# A nanobody at the strands of a bacterial cupin

The surface covered by this nanobody lay on a cupin from Acetobacteraceae. It was formed mainly by β-strands, with a few loop residues alongside, and it combined aliphatic side chains with polar and charged ones.

Target sequence: MTSKTTATHHTVIDRAELRVTEWRLEPAAATGHHRHDFDYLVVPLTTGVLRAVAANGTTETPLTPGKPYFRKAGVEHDVINAGAAPLAFLEIELKDRPG

Starting nanobody: QVQLVESGGGLVQPGGRLRLSCAASGFSVRTHSMQWYRQSPGTERELVAAILALLDFTDYGDSVKGRFTISRDNAKTTVYLEMNSLKPEDTATYYCSARVGGKDYWGRGTQVTVSS

In silico complex, binder last:
Amino acid sequence: MTSKTTATHHTVIDRAELRVTEWRLEPAAATGHHRHDFDYLVVPLTTGVLRAVAANGTTETPLTPGKPYFRKAGVEHDVINAGAAPLAFLEIELKDRPG
Amino acid sequence: QVQLVESGGGLVQPGGRLRLSCAASGFSVRTHSMQWYRQSPGTERELVAAILALLDFTDYGDSVKGRFTISRDNAKTTVYLEMNSLKPEDTATYYCSARVGGKDYWGRGTQVTVSS
């Protein structure tokens, strides 16, 4: 039977316009299955590789510190540190979007 | 070993100013978000200010916005809270905080008393 290490997280900012959560994952650690209610940015703090496992497939995203990427609301997945080193990123959810 | 040590509190008159320091060791203040909280007797701890890892993006509690400024000095491994226009309702024990290795760390706190 597989034993999973759970990612740790910390909501640093939570206001009407946005929420910022700092995530940290040891190798093979996972966020757990979740669905994103908001559009969001990921700002890597470390170099690494995130593996997203969704019902329709698995993708890997390389992380480069300070090189953000954007995702649309509705993404549903489990996210795993696919690398050999500890990994960290900021997740910036955009709550109050103009038009 | 992760350690946070606050200093710079004291007794000050209304309208005064103080600068609090949080000396950090055992982790990088550049790559971890840092926060200041405060607590008065009989109340829950309240977030005062936050600064994001890597970015110089900050946020503040509504009651202190425009009066307080959080900053960090990576070379000194120190986070600051500059407090201006202090009011009696700012009287509290002030704590810096960080989450390192999945655990919340707090300093012992520094007392700020605003009274005439």

All structures and binding outcomes described here were computed, not measured. Residues are numbered sequentially along each chain, not by an antibody scheme.

At the start, the binder's CDR1 loop met target Glu22, Arg24, His10 and Val12. CDR2 covered target Val12, Ile13, Val20, Leu45 and Leu90 and formed a salt bridge with Arg15, while CDR3 reached His9 and His10. Each trial edited the best design so far, called the baseline, and was judged against it.

## Trial 1: Leu54 to Tyr

Changing binder Leu54 to Tyr in CDR2 seemed to help predicted binding. Both side chains rested on target Leu45. Nearby, binder Leu55 gained a contact with Leu45, and binder Leu52 lost one with target Leu90. This exchange did not clearly explain the gain. Tyr54 entered the baseline.

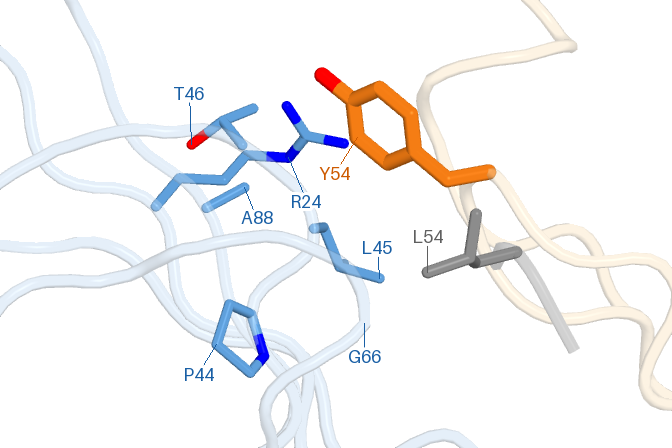
Leu54 to Tyr near target Leu45 and Gly66, with the old side chain in gray, the new one in orange and target residues in blue. In every panel, a dashed line is a polar contact in that particular model; only those that persist from model to model count as bonds in the text.

## Trial 2: Thr31 to Ile

Once binder Thr31 in CDR1 became Ile, the predicted interaction stayed about the same. The hydrogen bond to target Arg24 survived, as it came from the binder's backbone. Binder His32 gained a hydrogen bond to Arg24, while binder Gln35 lost its hold on target His10 and Val12, so gains and losses may have cancelled. The edit was not kept.

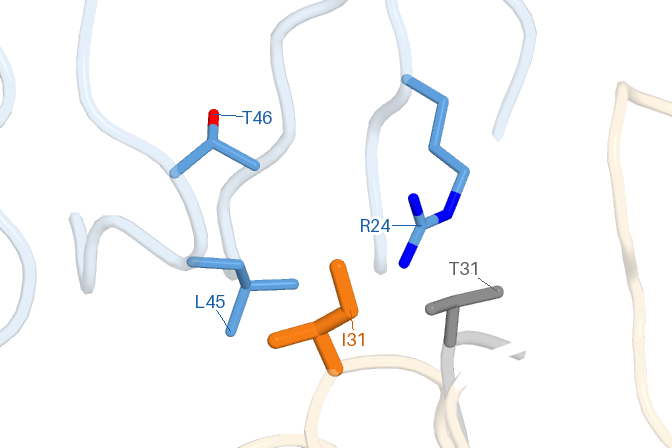
Thr31 to Ile beside target Arg24, Leu45 and Thr46.

## Trial 3: Ser33 to Lys and Leu55 to Lys

According to the prediction, changing Ser33 and Leu55 to Lys made the binder far worse at holding the target. Ser33 in CDR1 had sat against target Val12 and hydrogen-bonded to Glu22 through both backbone and side chain, while Leu55 in CDR2 had touched target Leu45. The variant could not be placed reliably. Lysine may have been too long for the first site or too polar for the second, and both edits were dropped.

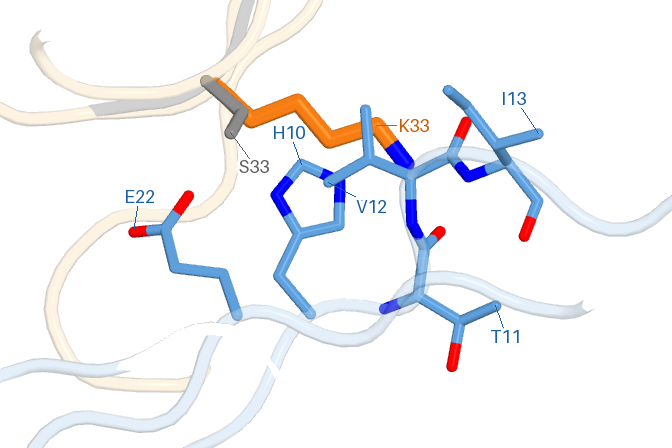
Ser33 to Lys, laid onto the earlier design's pose, near target Val12 and Glu22.

## Trial 4: Leu52 to Phe

The edit of binder Leu52 to Phe appeared to hurt predicted binding severely. This CDR2 leucine had nestled among target Val12, Ile13 and Val20, and with phenylalanine no dependable pose emerged. Both residues are hydrophobic, so the larger, rigid ring probably fitted the patch poorly. Leu52 stayed.

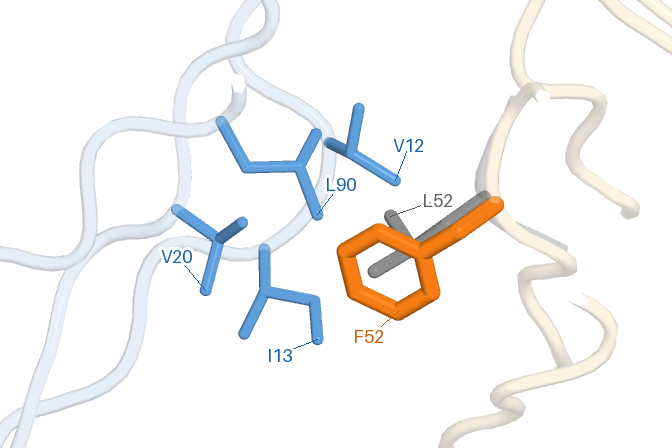
Leu52 to Phe among target Val12, Ile13, Val20 and Leu90.

## Trial 5: Thr31 to Leu

With binder Thr31 changed to Leu, the modelled interaction persisted at about the same strength. The backbone again bonded to target Arg24. Contacts shifted elsewhere, with binder Leu52 regaining target Leu90 and binder Leu55 leaving target Leu45. Like isoleucine, leucine found no new partner of its own, and the baseline was unchanged.

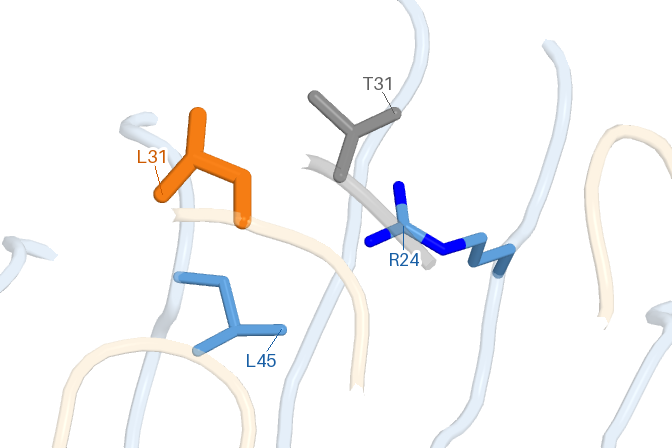
Thr31 to Leu beside target Arg24 and Leu45.

## Trial 6: Gln35 to Ala

Changing Gln35 to Ala was predicted to leave the binder much less able to hold the target. From the end of CDR1, the glutamine had hydrogen-bonded to target His10 and the backbone of Val12, and had also leaned on Val12. Alanine has neither the reach nor the amide for this, which may explain why the variant's placement was uncertain. Gln35 was retained.

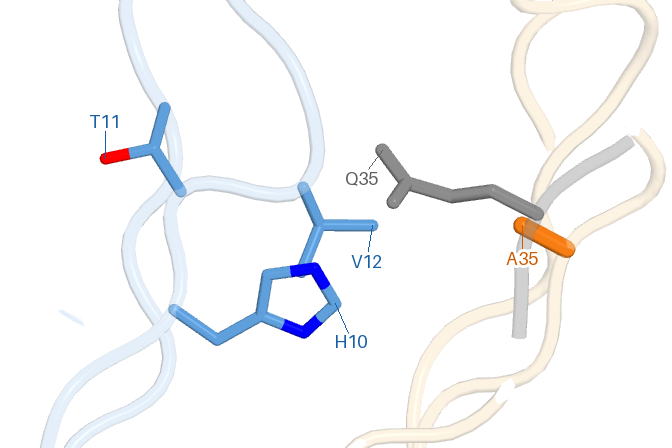
Gln35 to Ala opposite target His10, Thr11 and Val12.

## Trial 7: His32 to Val

Editing binder His32 to Val seemed very damaging to computed binding. The CDR1 histidine had lain against target Arg24, and the variant had no convincing pose. A flat ring can pack along an arginine in a way that short, branched valine probably could not. The edit was discarded.

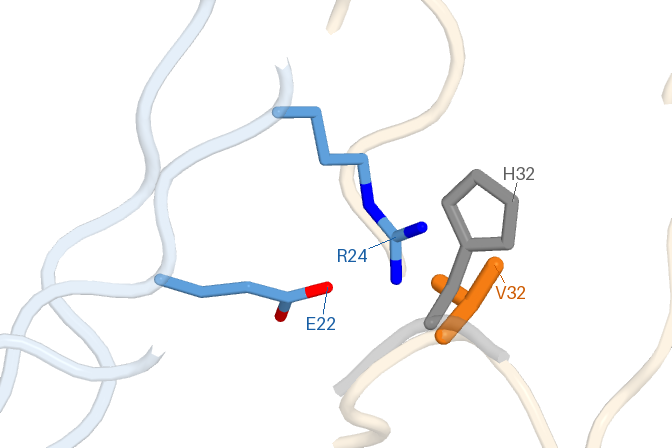
His32 to Val near target Glu22 and Arg24.

## Trial 8: Arg30 to Glu, Thr31 to Tyr and Arg99 to Phe

Once binder Arg30 to Glu, Thr31 to Tyr and Arg99 to Phe were introduced, the predicted interaction strengthened. In CDR1, position 30 made no lasting target contact before or after, while Tyr31 kept the backbone bond to target Arg24 and also reached Leu45. In CDR3, Arg99 had bonded to the backbone of target His9 and touched His10. Phe99 gave up that bond but spread across target Thr8, His9, His10, Glu22 and Arg24.

Elsewhere in the binder, Tyr54 gained a hydrogen bond to the backbone of target Gly66, and Gln35 lost its hydrogen bonds. Broader aromatic packing may have driven the improvement, as may reduced positive charge near target Arg24, but no edit was isolated. All three were carried forward.

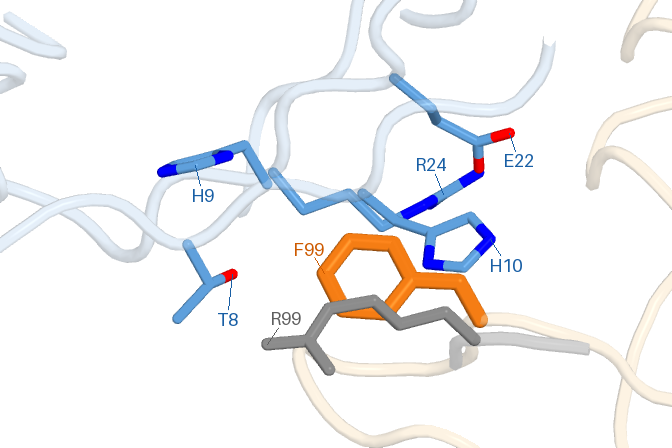
Arg99 to Phe, with the old binder laid onto the new pose, against target Thr8, His9, His10, Glu22 and Arg24.

## Trial 9: Gly102 to Asp

By the prediction, Gly102 to Asp made the binder worse at holding the target. This CDR3 glycine had only grazed target Thr8 and Arg24. Aspartate settled against Thr8, and the backbone of binder Gly101 bonded to that residue too. However, binder Phe99 lost target Glu22 and Arg24, and binder Asp104 lost its bond to target His10. The loop may have shifted at the expense of more useful packing. Gly102 remained.

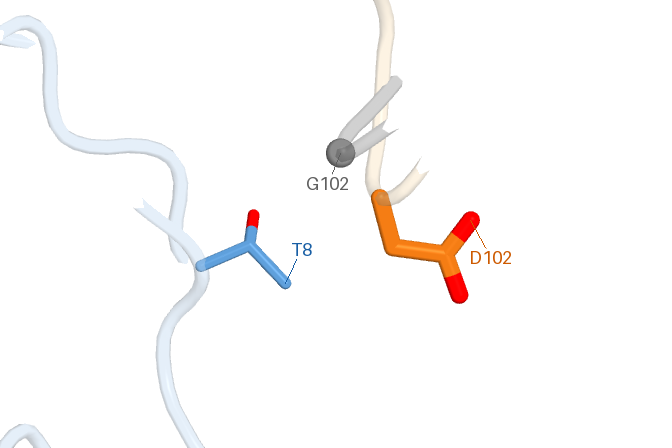
Gly102 to Asp next to target Thr8.

## Trial 10: His32 to Asp, Ser33 to Asn and Gln35 to His

Together, binder His32 to Asp, Ser33 to Asn and Gln35 to His seemed to harm predicted binding greatly. In the baseline, His32 had packed against and bonded to target Arg24, Ser33 had engaged target Glu22 and Val12, and Gln35 had just brushed target His10 and Val12. No trustworthy pose remained. All the replacements were polar, suggesting that CDR1 needed a particular geometry as well as polarity. None was kept.

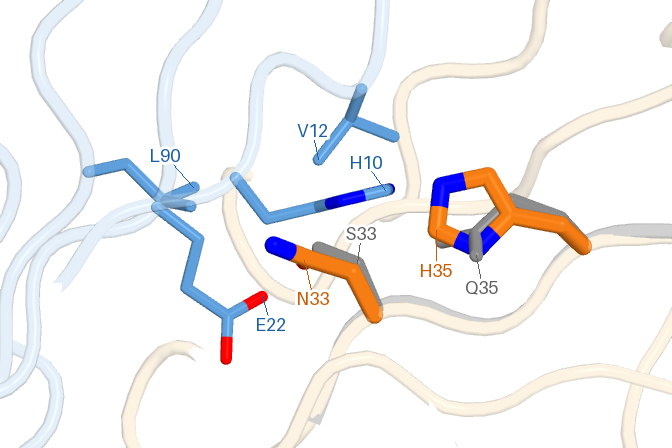
Ser33 to Asn and Gln35 to His, laid onto the earlier design's pose, near target His10, Val12 and Glu22.

## Trial 11: Asp59 to Gln

When binder Asp59 became Gln, the computed interaction weakened sharply. The CDR2 aspartate had touched target Ile13 and formed the salt bridge with Arg15. Glutamine is neutral and longer, so loss of the charge pair was a likely reason that the variant found no well-defined position. Asp59 stayed.

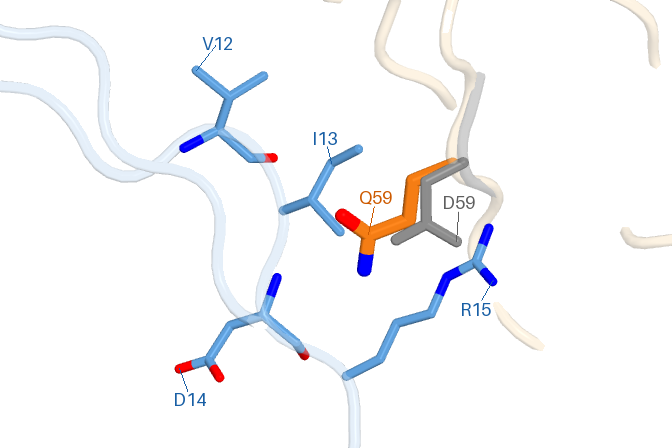
Asp59 to Gln, laid onto the earlier design's pose, near target Ile13 and Arg15.

## Trial 12: Phe57 to Met and Gly102 to Phe

The prediction gave the binder a far poorer hold after Phe57 to Met and Gly102 to Phe. Phe57 in CDR2 had covered target Ile13, and Gly102 had skimmed target Thr8 and Arg24. The new complex could not be modelled with confidence. Removing one ring may have cost packing, or adding the other may have crowded CDR3. Both edits were set aside.

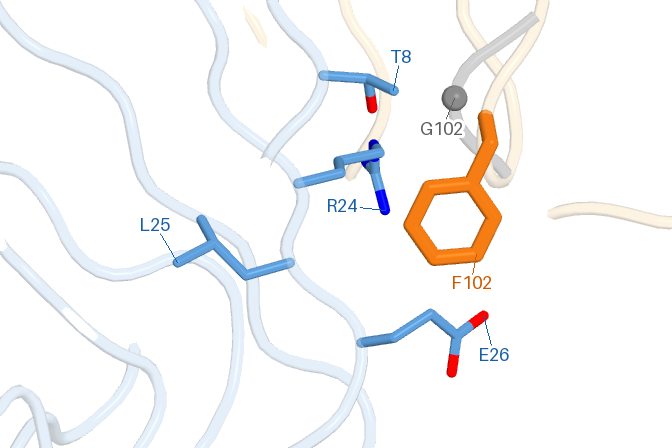
Gly102 to Phe near target Thr8, Arg24, Leu25 and Glu26.

## Trial 13: Val29 to Ile and Tyr54 to Leu

Binder Val29 to Ile with Tyr54 to Leu appeared to favor predicted binding. Position 29 in CDR1 had no persistent target contact in either form. Tyr54 had touched target Val43, Leu45 and Gly66 and bonded to the Gly66 backbone, whereas Leu54 touched only Leu45. Binder Gln35 recovered its bond to target His10.

Because tyrosine had outperformed leucine in trial 1, either the preference at position 54 depended on its surroundings or Ile29 outweighed a loss there. The contacts did not settle which. Both edits joined the baseline.

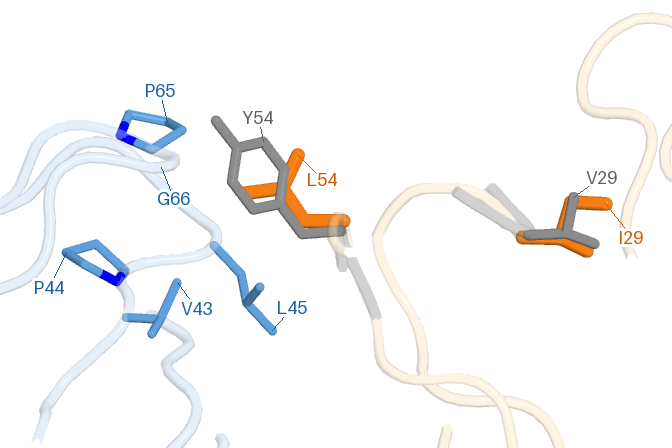
Tyr54 to Leu and Val29 to Ile, with target Val43, Leu45 and Gly66.

## Trial 14: Asp104 to Thr

After binder Asp104 in CDR3 was changed to Thr, the predicted interaction grew stronger. Aspartate had hydrogen-bonded to target His10, which threonine scarcely reached, so the contacts did not explain the improvement. Thr104 was carried forward.

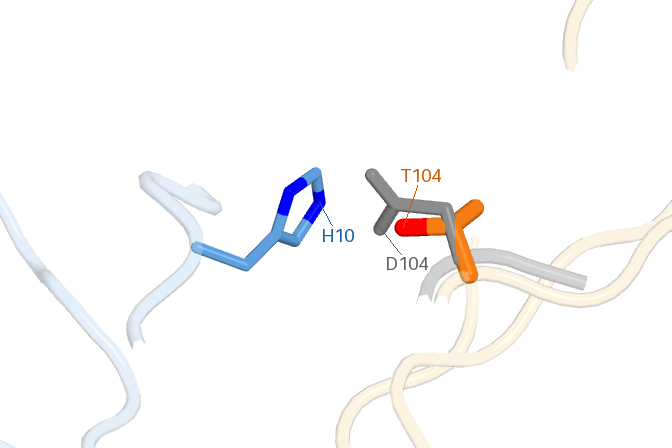
Asp104 to Thr beside target His10.

## Trial 15: Tyr31 to Thr and Phe99 to Arg

As modelled, Tyr31 to Thr and Phe99 to Arg made the binder far worse at holding the target. Thr31 kept the backbone bond to target Arg24 but lost Leu45. Arg99 regained its bond to the target His9 backbone, yet its packing shrank to His10, and binder Gln35 lost its bond to that histidine. Glu30 was still present, so the aromatic pair mattered in its own right, although the share of each ring remained unknown. The baseline stood.

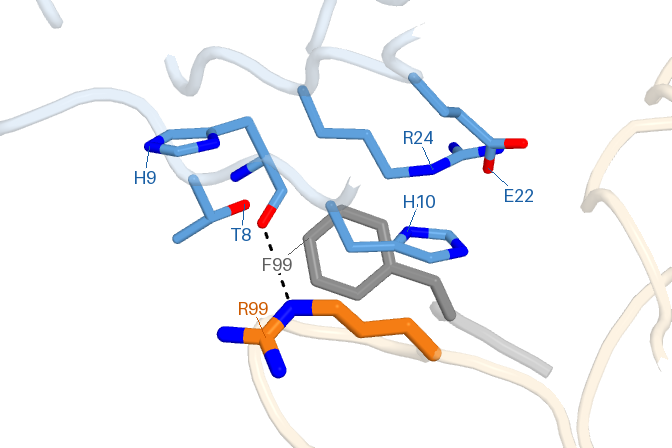
Phe99 to Arg against target Thr8, His9, His10, Glu22 and Arg24.

## Trial 16: Tyr31 to Phe and Phe99 to Ile

Binder Tyr31 to Phe with Phe99 to Ile seemed to reduce predicted binding greatly. Phe31 preserved the backbone bond to target Arg24 but missed Leu45, and Ile99 met only target His10. Binder Gln35 also lost its bond to His10 and its packing with target Val12. Hydrophobicity alone was apparently insufficient at one or both positions, and neither edit was kept.

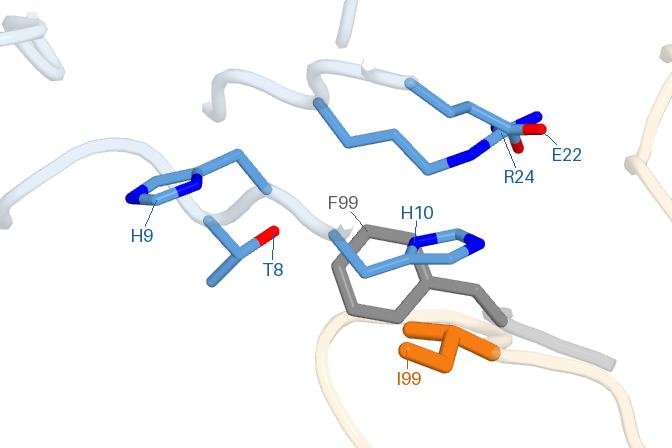
Phe99 to Ile against target Thr8, His9, His10, Glu22 and Arg24.

## The resulting design

The best design was that of trial 14, which had a confidently modelled interface and was predicted to bind far better than the start. It carried Val29 to Ile, Arg30 to Glu, Thr31 to Tyr, Arg99 to Phe and Asp104 to Thr, with position 54 back at leucine.

Final nanobody: QVQLVESGGGLVQPGGRLRLSCAASGFSIEYHSMQWYRQSPGTERELVAAILALLDFTDYGDSVKGRFTISRDNAKTTVYLEMNSLKPEDTATYYCSAFVGGKTYWGRGTQVTVSS

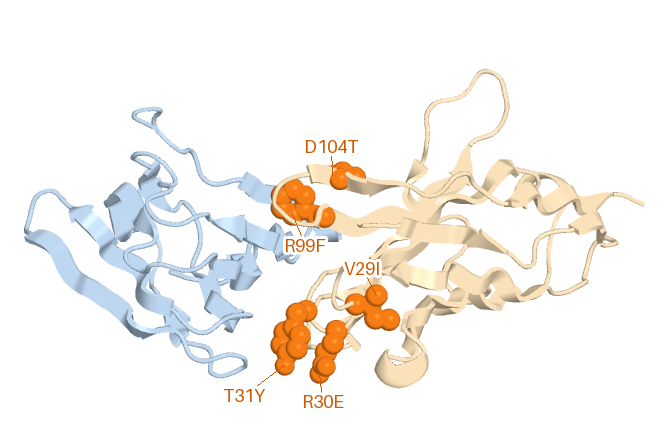
The final complex, with the target in pale blue, the binder in pale orange and side chains that differ from the start as orange spheres.

## What this target asked of a binder

Along the target's polar residues, the predictions favored closely matched partners: binder His32 against Arg24, small Ser33 bonded to Glu22, the Gln35 amide at His10, and acidic Asp59 opposite Arg15. Over the aliphatic patch they favored a hydrophobic CDR2, with Leu52 among target Val12, Ile13, Val20 and Leu90, supported by binder Ala53, Leu54, Leu55 and Phe57.

They also favored binder Tyr31 and Phe99 as a pair, the first reaching target Leu45 and the second spanning Thr8 to His10 and Arg24. Threonine was preferred to aspartate at binder position 104, for no evident structural reason.

The single binder edits to avoid were a bulky ring at 52, truncation at 35, valine at 32, neutral glutamine at 59 and aspartate at 102. Lysines at 33 and 55, the polar reshuffle of CDR1, Met57 with Phe102, and replacement of both Tyr31 and Phe99 were disfavored as combinations.